Student: The target is a bacterial response regulatory domain-containing protein.
Target sequence: MKNIVVCIGNGLLSEAIIKMLQNSGEFKPFRVLIQKKSNIANDCEALSADILLLDVSYASGTTMETRLKEVKQVREKIPPCKLVMLCDENSAPDIAREVANAKKDGLIDAFFYSSVTEKYLTAALASL
Starting minibinder: SSKEEFEEAQRQQVRKYLLDMTGAKSVEDWTEADRKEIREWIKEVEKNGRVSPAELKVMKGFVQ

Co-folded model of the target and the binder:
Amino acid sequence: MKNIVVCIGNGLLSEAIIKMLQNSGEFKPFRVLIQKKSNIANDCEALSADILLLDVSYASGTTMETRLKEVKQVREKIPPCKLVMLCDENSAPDIAREVANAKKDGLIDAFFYSSVTEKYLTAALASL
Amino acid sequence: SSKEEFEEAQRQQVRKYLLDMTGAKSVEDWTEADRKEIREWIKEVEKNGRVSPAELKVMKGFVQ
Repeated sequence: MKNIVVCIGNGLLSEAIIKMLQNSGEFKPFRVLIQKKSNIANDCEALSADILLLDVSYASGTTMETRLKEVKQVREKIPPCKLVMLCDENSAPDIAREVANAKKDGLIDAFFYSSVTEKYLTAALASL
Repeated sequence: SSKEEFEEAQRQQVRKYLLDMTGAKSVEDWTEADRKEIREWIKEVEKNGRVSPAELKVMKGFVQ
């Protein structure tokens, strides 16, 4: 069973993903809130995260610039932790290109568009 | 079947990924320069192991 830290700014989406992961029986999900004082790398270390799932948007706590700094810190602190971004291609098309390039450049391990089905996302995360 | 549904979903994810990397709106819009760029990207991820063999096979299928 894998520990997955979920840090998604959209509260409704975050709750849906947590429930999906719990129902799969393959993950132990931990929700982490986007907060000024929190350090996502410290949270991932404390929770023994195998996977970190982040959303990316233009919102100040979830911008691509912010998320890249966070995933760099996690990679440095917890090298085995898989780094995954959830991208909303409908609201931020240039963000989708940046996320794709981050995957290509090895800054993250995987990404998914928010339009994917729960079945596909669960199976793909399990295979990391 | 659910296997076929999963494979189709994976193919669509890879398609979207490659379109976003090239900036193209459809596979039909790829130039030979775009295909060459994708092949170089495939070589890079194959060498560094950043994609699964199944995902790699799908990526290669788009530029054959």

Tutor: All structures and binding changes here come from computational prediction, not measurement.

Student: Binder Gln13, in helix 1, touches the target's Tyr113, Val116 and Tyr120. How does p.Gln13Met stack up against the starting design in predicted binding?

Tutor: Behind it. The mutant cannot be placed reliably on the target. Gln13's polar amide may suit this partly polar surface better.

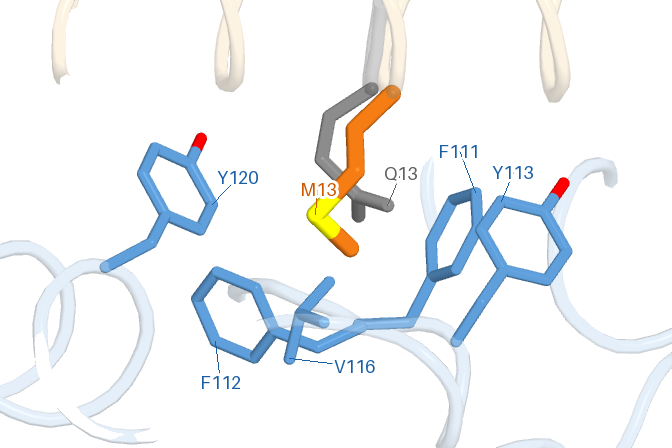
Overlay of p.Gln13Met on the earlier pose near target Tyr113, Val116 and Tyr120 (old side chain gray, new orange, target blue). Each close-up shows one of several predicted models, with close polar atoms joined by dashes; the discussion ignores those that don't recur across predictions.

Student: Binder Ser52 sits in a loop, without lasting target contact. Would p.Ser52Pro be expected to raise or lower binding?

Tutor: Raise it, making this the running best. Pro52 also stays clear, but binder Lys16 gains a salt bridge to target Glu89 and hydrogen bonds to Tyr113 and Ser115, while binder Met21 loses its backbone bond to Arg97. Proline may act indirectly, stiffening the loop.

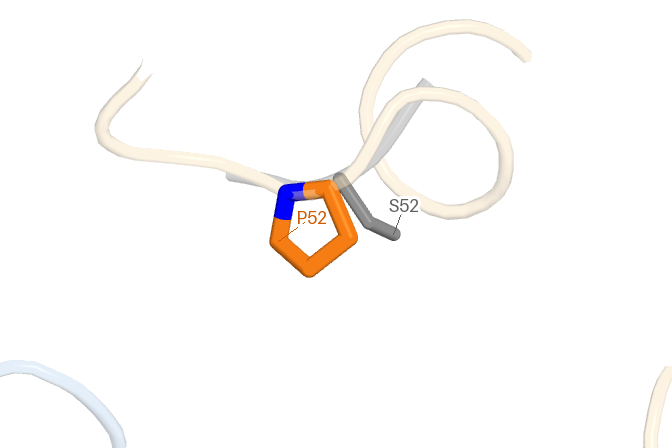
The p.Ser52Pro site, with no target residue close enough to draw.

Student: Binder Glu37, in helix 2, forms a salt bridge with target Lys104. True or false: p.Glu37Arg would boost predicted affinity.

Tutor: False; it drops sharply, and no dependable binding mode emerges. Reversing the charge probably turns attraction into repulsion.

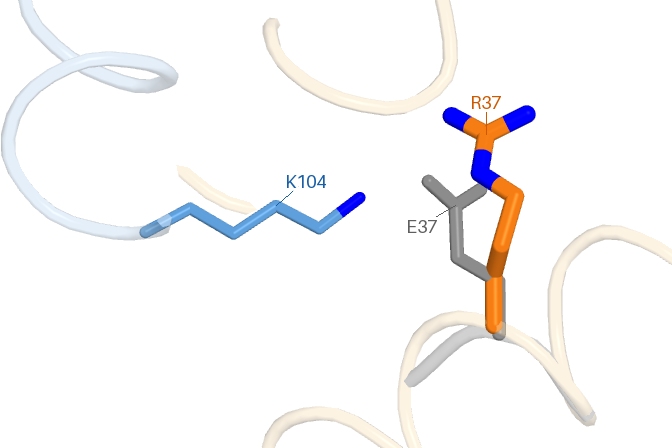
Overlay of p.Glu37Arg on the earlier pose beside target Lys104.

Student: Binder Lys16, in helix 1, engages target Glu89, Tyr113 and Ser115. Does p.Lys16Arg make a better or worse predicted binder?

Tutor: A better one, and it joins Pro52 in the running best. Arginine keeps those interactions and lies closer against Glu89, though binder Asp20 loses contact with Arg97. Its broad, positive tip probably suits the carboxylate.

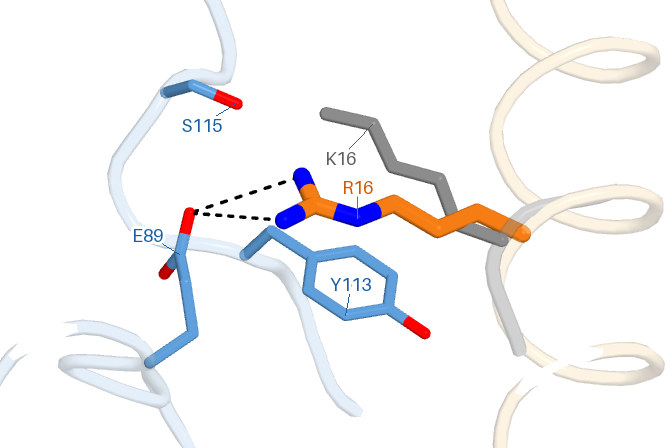
The p.Lys16Arg site with target Glu89, Tyr113 and Ser115.

Student: Binder Phe6, early in helix 1, rests against target Tyr120, Ala123 and Ala124. How does p.Phe6Leu compare with the running best in predicted binding?

Tutor: Behind it. Leucine trades Ala124 for Lys119. Binder Gln13 gains contact with Tyr113, but Arg16 loses its bond to Ser115, and Asp20 eases off Ala96 and Tyr113. The smaller side chain may reseat the helix unfavorably in this background.

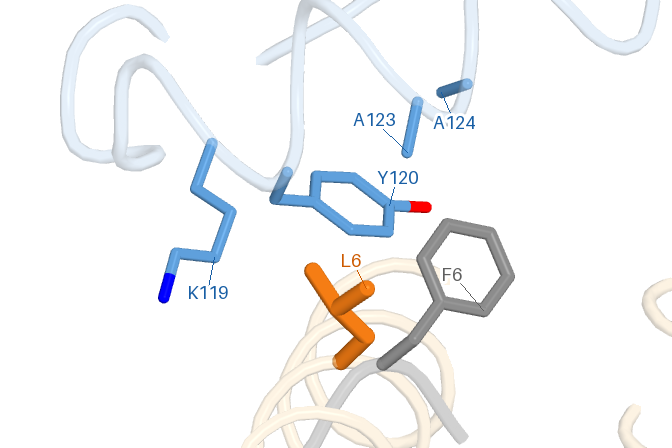
The p.Phe6Leu site with target Lys119, Tyr120, Ala123 and Ala124.

Student: Binder Trp41, in helix 2, lies against target Lys103 and Lys104, hydrogen-bonding to the latter's backbone. Would p.Trp41Phe be expected to raise or lower binding?

Tutor: Lower it greatly, leaving the placement uncertain. Phenylalanine is smaller and has no polar group, either of which could matter beside these lysines.

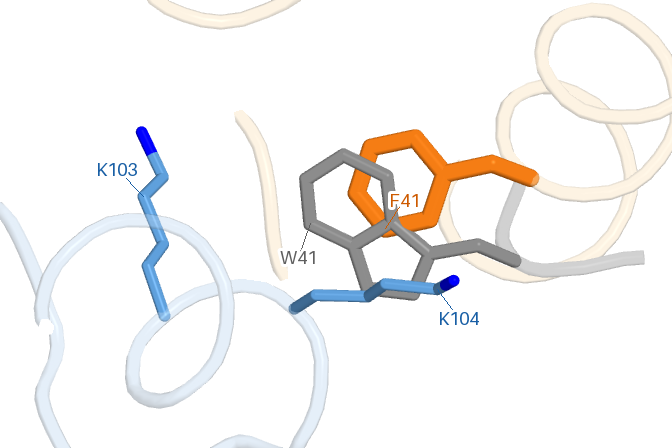
The p.Trp41Phe site with target Lys103 and Lys104.

Student: With Arg16 in place, binder Glu37 still pairs with target Lys104. True or false: p.Glu37Arg would boost predicted affinity in this background.

Tutor: False; it falls steeply again, with no trustworthy arrangement of the complex. Like charges facing each other remain the likely cause.

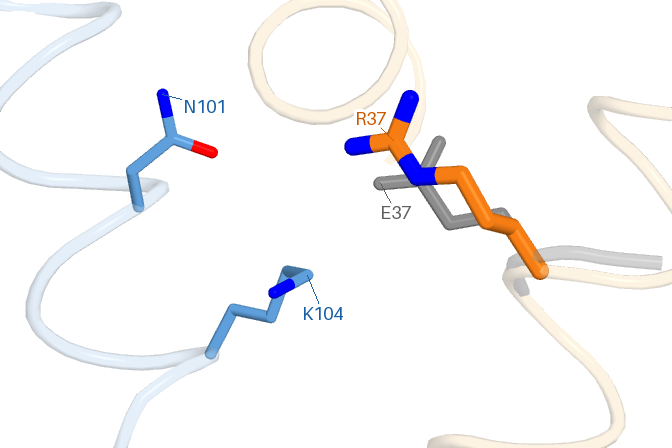
The p.Glu37Arg site with target Asn101 and Lys104.

Student: Returning to binder Trp41, against target Lys103 and Lys104, does p.Trp41Arg make a better or worse predicted binder?

Tutor: A much worse one, which cannot be docked with confidence. Arginine can donate hydrogen bonds, but it removes the aromatic ring and probably repels the lysines.

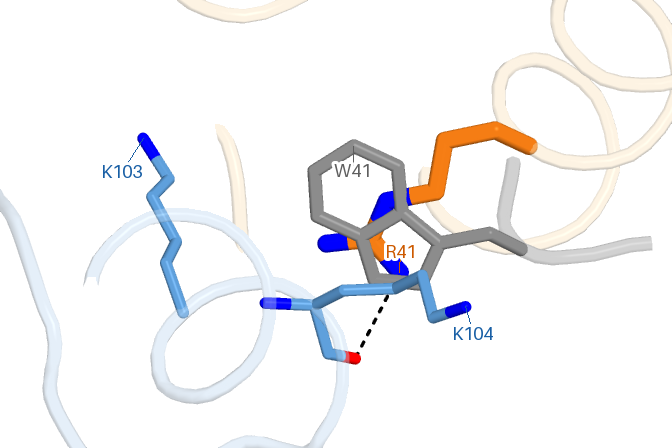
The p.Trp41Arg site with target Lys103 and Lys104.

Student: Binder Gln10, in helix 1, touches target Tyr120. How does p.Gln10Met stack up in predicted binding?

Tutor: Roughly level, so the running best keeps glutamine. Methionine meets the same ring, suggesting this contact needs no amide.

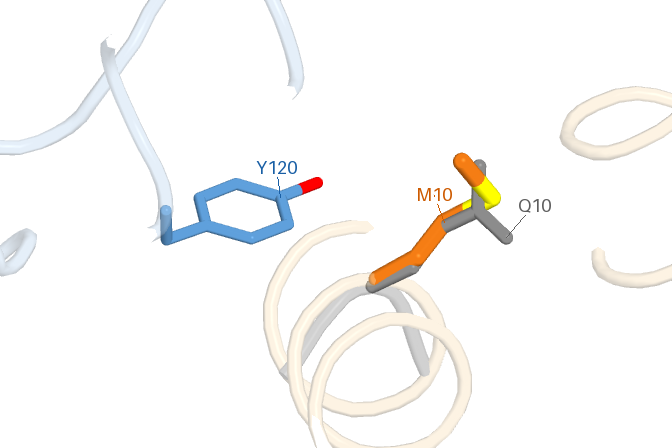
The p.Gln10Met site with target Tyr120.

Student: Binder Phe6 touches target Tyr120, Ala123 and Ala124; Met21, in helix 1, touches Ala100 and Lys104; Glu37 pairs with Lys104. Would p.Phe6Tyr, p.Met21Arg and p.Glu37Gln together be expected to raise or lower binding?

Tutor: Lower it substantially, and the mutant finds no convincing fit. Removing an acid and adding a positive charge near Lys104 could both hurt, but no single mutation can be blamed.

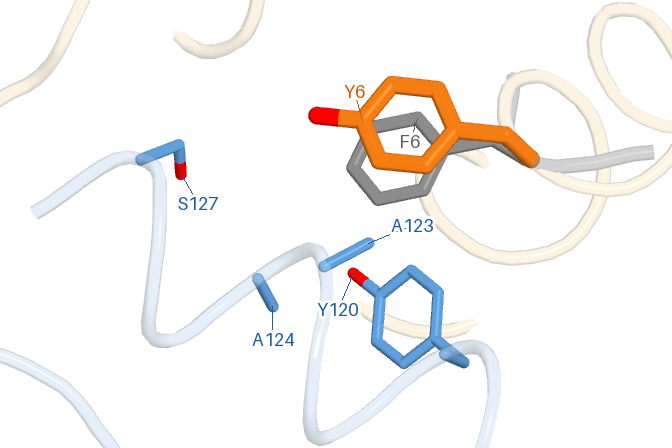
Overlay of p.Phe6Tyr on the earlier pose near target Tyr120, Ala123 and Ala124.

Student: Binder Tyr17, in helix 1, touches target Lys103, Phe111 and Tyr113. Phe6 still rests by Tyr120, and Trp41 by the lysines. True or false: p.Phe6Leu, p.Tyr17Phe and p.Trp41Tyr together would boost predicted affinity.

Tutor: True, and all three enter the running best. Leu6 touches Lys119, Tyr120 and Ala123. Phe17 meets Ala100, Lys103 and Phe111, keeping its backbone bond to Tyr113. Tyr41 leans on Lys104 without tryptophan's hydrogen bond. Binder Met21 leaves Ala100, while the loop's Arg50 gains bonds to the Lys103 and Lys104 backbone, perhaps compensating. Leu6 hurts alone, so context matters and credit stays with the combination.

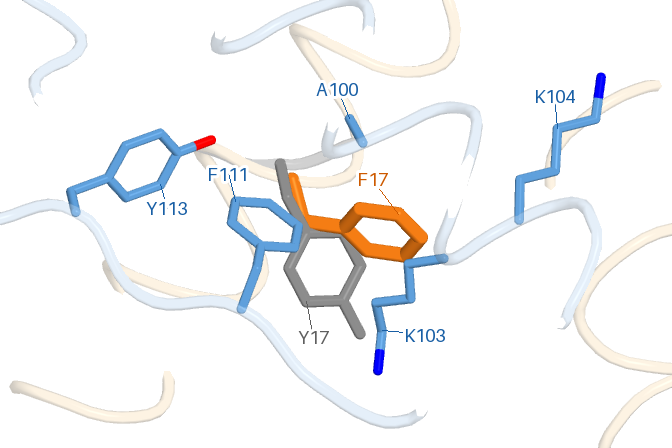
The p.Tyr17Phe site with target Ala100, Lys103, Lys104, Phe111 and Tyr113.

Student: Binder Asp20, in helix 1, touches target Ala96 and Arg97, with hydrogen bonds to Arg97 and Tyr113. Does p.Asp20Ser make a better or worse predicted binder?

Tutor: A far worse one. Serine keeps only the Tyr113 bond. Binder Arg16 and Phe17 lose their backbone bonds to Tyr113, and Gln10 leaves Tyr120. Aspartate's shape and charge may hold the whole helix in register.

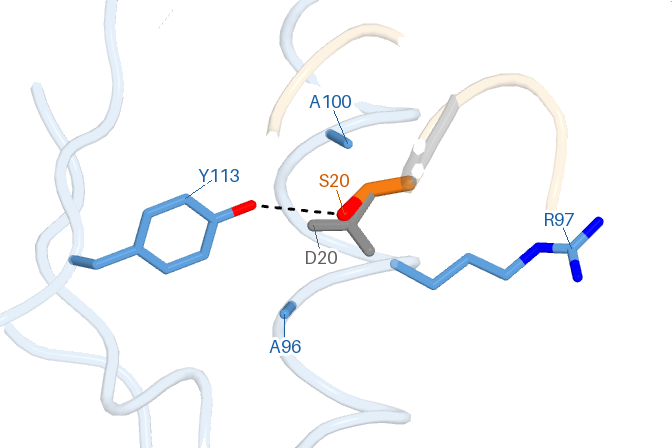
The p.Asp20Ser site with target Ala96, Arg97, Ala100 and Tyr113.

Student: Binder Leu6 touches target Lys119, Tyr120 and Ala123; Gln10 touches Tyr120; Tyr41 touches Lys104. How does the p.Leu6Tyr, p.Gln10Met and p.Tyr41Glu mutant stack up in predicted binding?

Tutor: Far behind, with its position on the target unresolved. Met10 is neutral alone in an earlier background, so suspicion falls on the bulkier Tyr6 or the lost ring at 41.

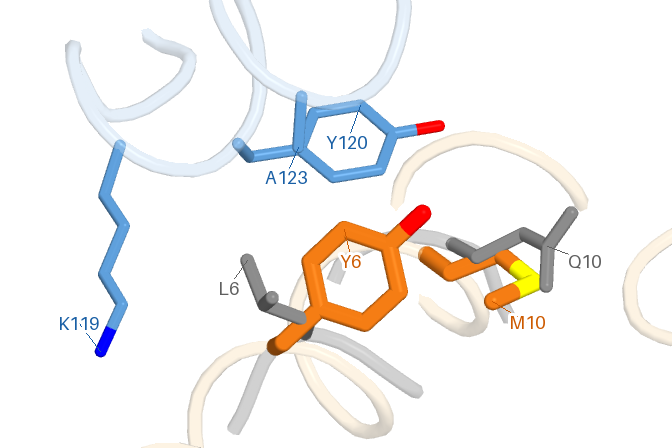
The p.Leu6Tyr and p.Gln10Met sites with target Lys119, Tyr120 and Ala123.

Student: Binder Gln10 touches target Tyr120; Gln13 touches Tyr113, Val116 and Tyr120; Met59, in helix 3, makes no persistent contact. Would p.Gln10Glu, p.Gln13Asn and p.Met59Leu together be expected to raise or lower binding?

Tutor: Neither, so none is kept. Glu10 and Asn13 both touch Tyr120, and Leu59 stays away. Asn13 gives up Tyr113 and Val116 but hydrogen-bonds to the Phe111 backbone, possibly an even trade.

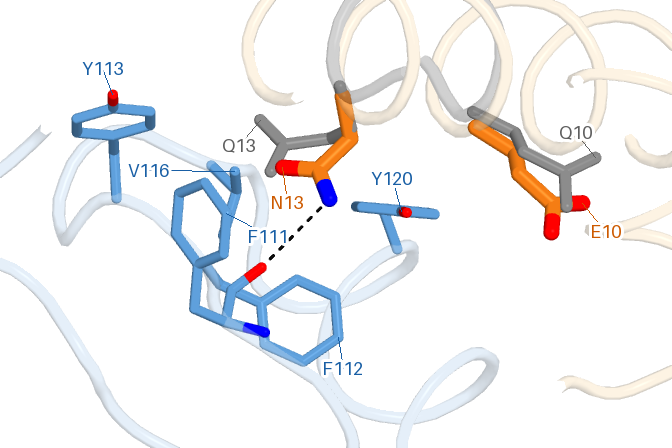
The p.Gln13Asn and p.Gln10Glu sites with target Phe111, Tyr113, Val116 and Tyr120.

Student: Binder Glu5, in helix 1, pairs with target Lys119, and Arg16 with Glu89; Phe17 touches Ala100, Lys103 and Phe111. True or false: p.Glu5Asp, p.Arg16His and p.Phe17Tyr together would boost predicted affinity.

Tutor: False; it goes down. The shorter Asp5 misses Lys119, and His16 touches Glu89 and Tyr113 without a salt bridge. Tyr17 adds a bond to the Lys104 backbone, but the lost charge pairs plausibly outweigh it.

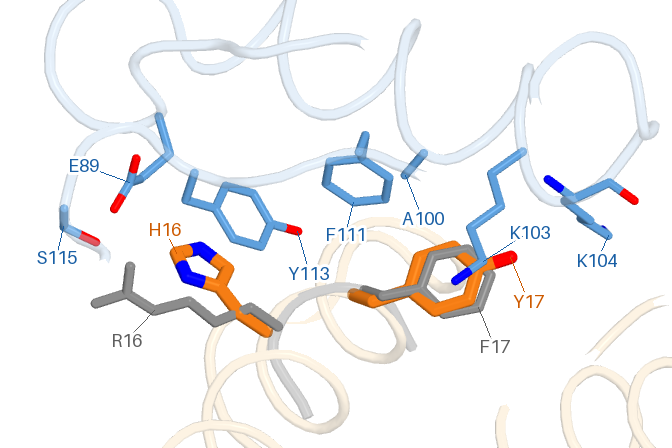
The p.Phe17Tyr and p.Arg16His sites with target Glu89, Lys104, Phe111 and Tyr113.

Student: Binder Asp20 touches target Ala96 and bonds to Arg97 and Tyr113. Does p.Asp20Glu make a better or worse predicted binder?

Tutor: A worse one. Glutamate touches Ala96 and Ala100 but loses those bonds. Binder Phe17 gains contact with Lys104, yet it and Arg16 lose their backbone bonds to Tyr113. The charge is unchanged, so length apparently matters.

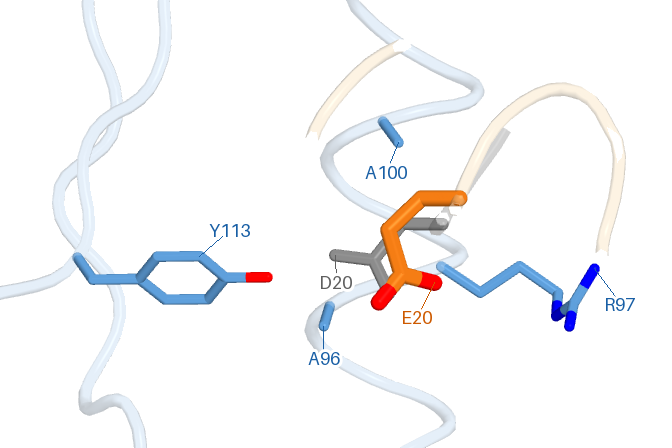
The p.Asp20Glu site with target Ala96, Arg97, Ala100 and Tyr113.

Student: Which design is best overall?

Tutor: The one carrying p.Phe6Leu, p.Lys16Arg, p.Tyr17Phe, p.Trp41Tyr and p.Ser52Pro. It is predicted to bind far better than the start, with a confidently modelled interface.
Final sequence: SSKEELEEAQRQQVRRFLLDMTGAKSVEDWTEADRKEIREYIKEVEKNGRVPPAELKVMKGFVQ

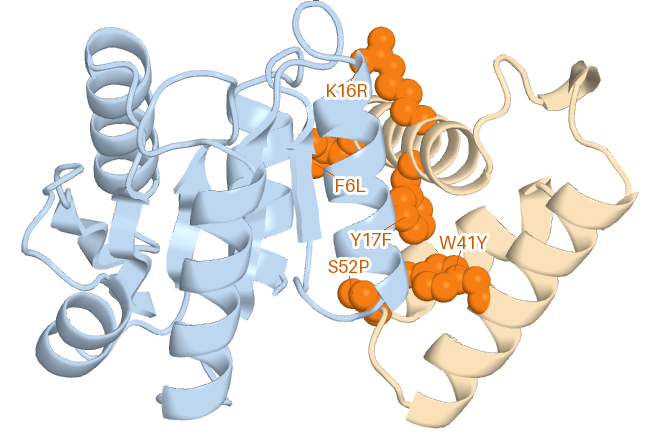
The final complex, target pale blue and binder pale orange, with side chains that differ from the start as orange spheres.

Student: What does this target want from a binder?

Tutor: The predictions favor a first helix anchored around target Tyr113 by binder Arg16, paired with Glu89, an aromatic ring at 17 against Phe111, and precisely aspartate at 20. Near target Tyr120, they favor a hydrophobic residue at 6 and an amide at 13, while 10 is tolerant.

They also favor acids facing the target's lysines: binder Glu37 at Lys104, Glu5 at Lys119 and Glu55, though never varied, at Lys103. Position 41 suits tryptophan, or tyrosine alongside Leu6 and Phe17, and proline helps at 52.

They disfavor arginine at 37 or 41, phenylalanine at 41, methionine at 13, and serine or glutamate at 20.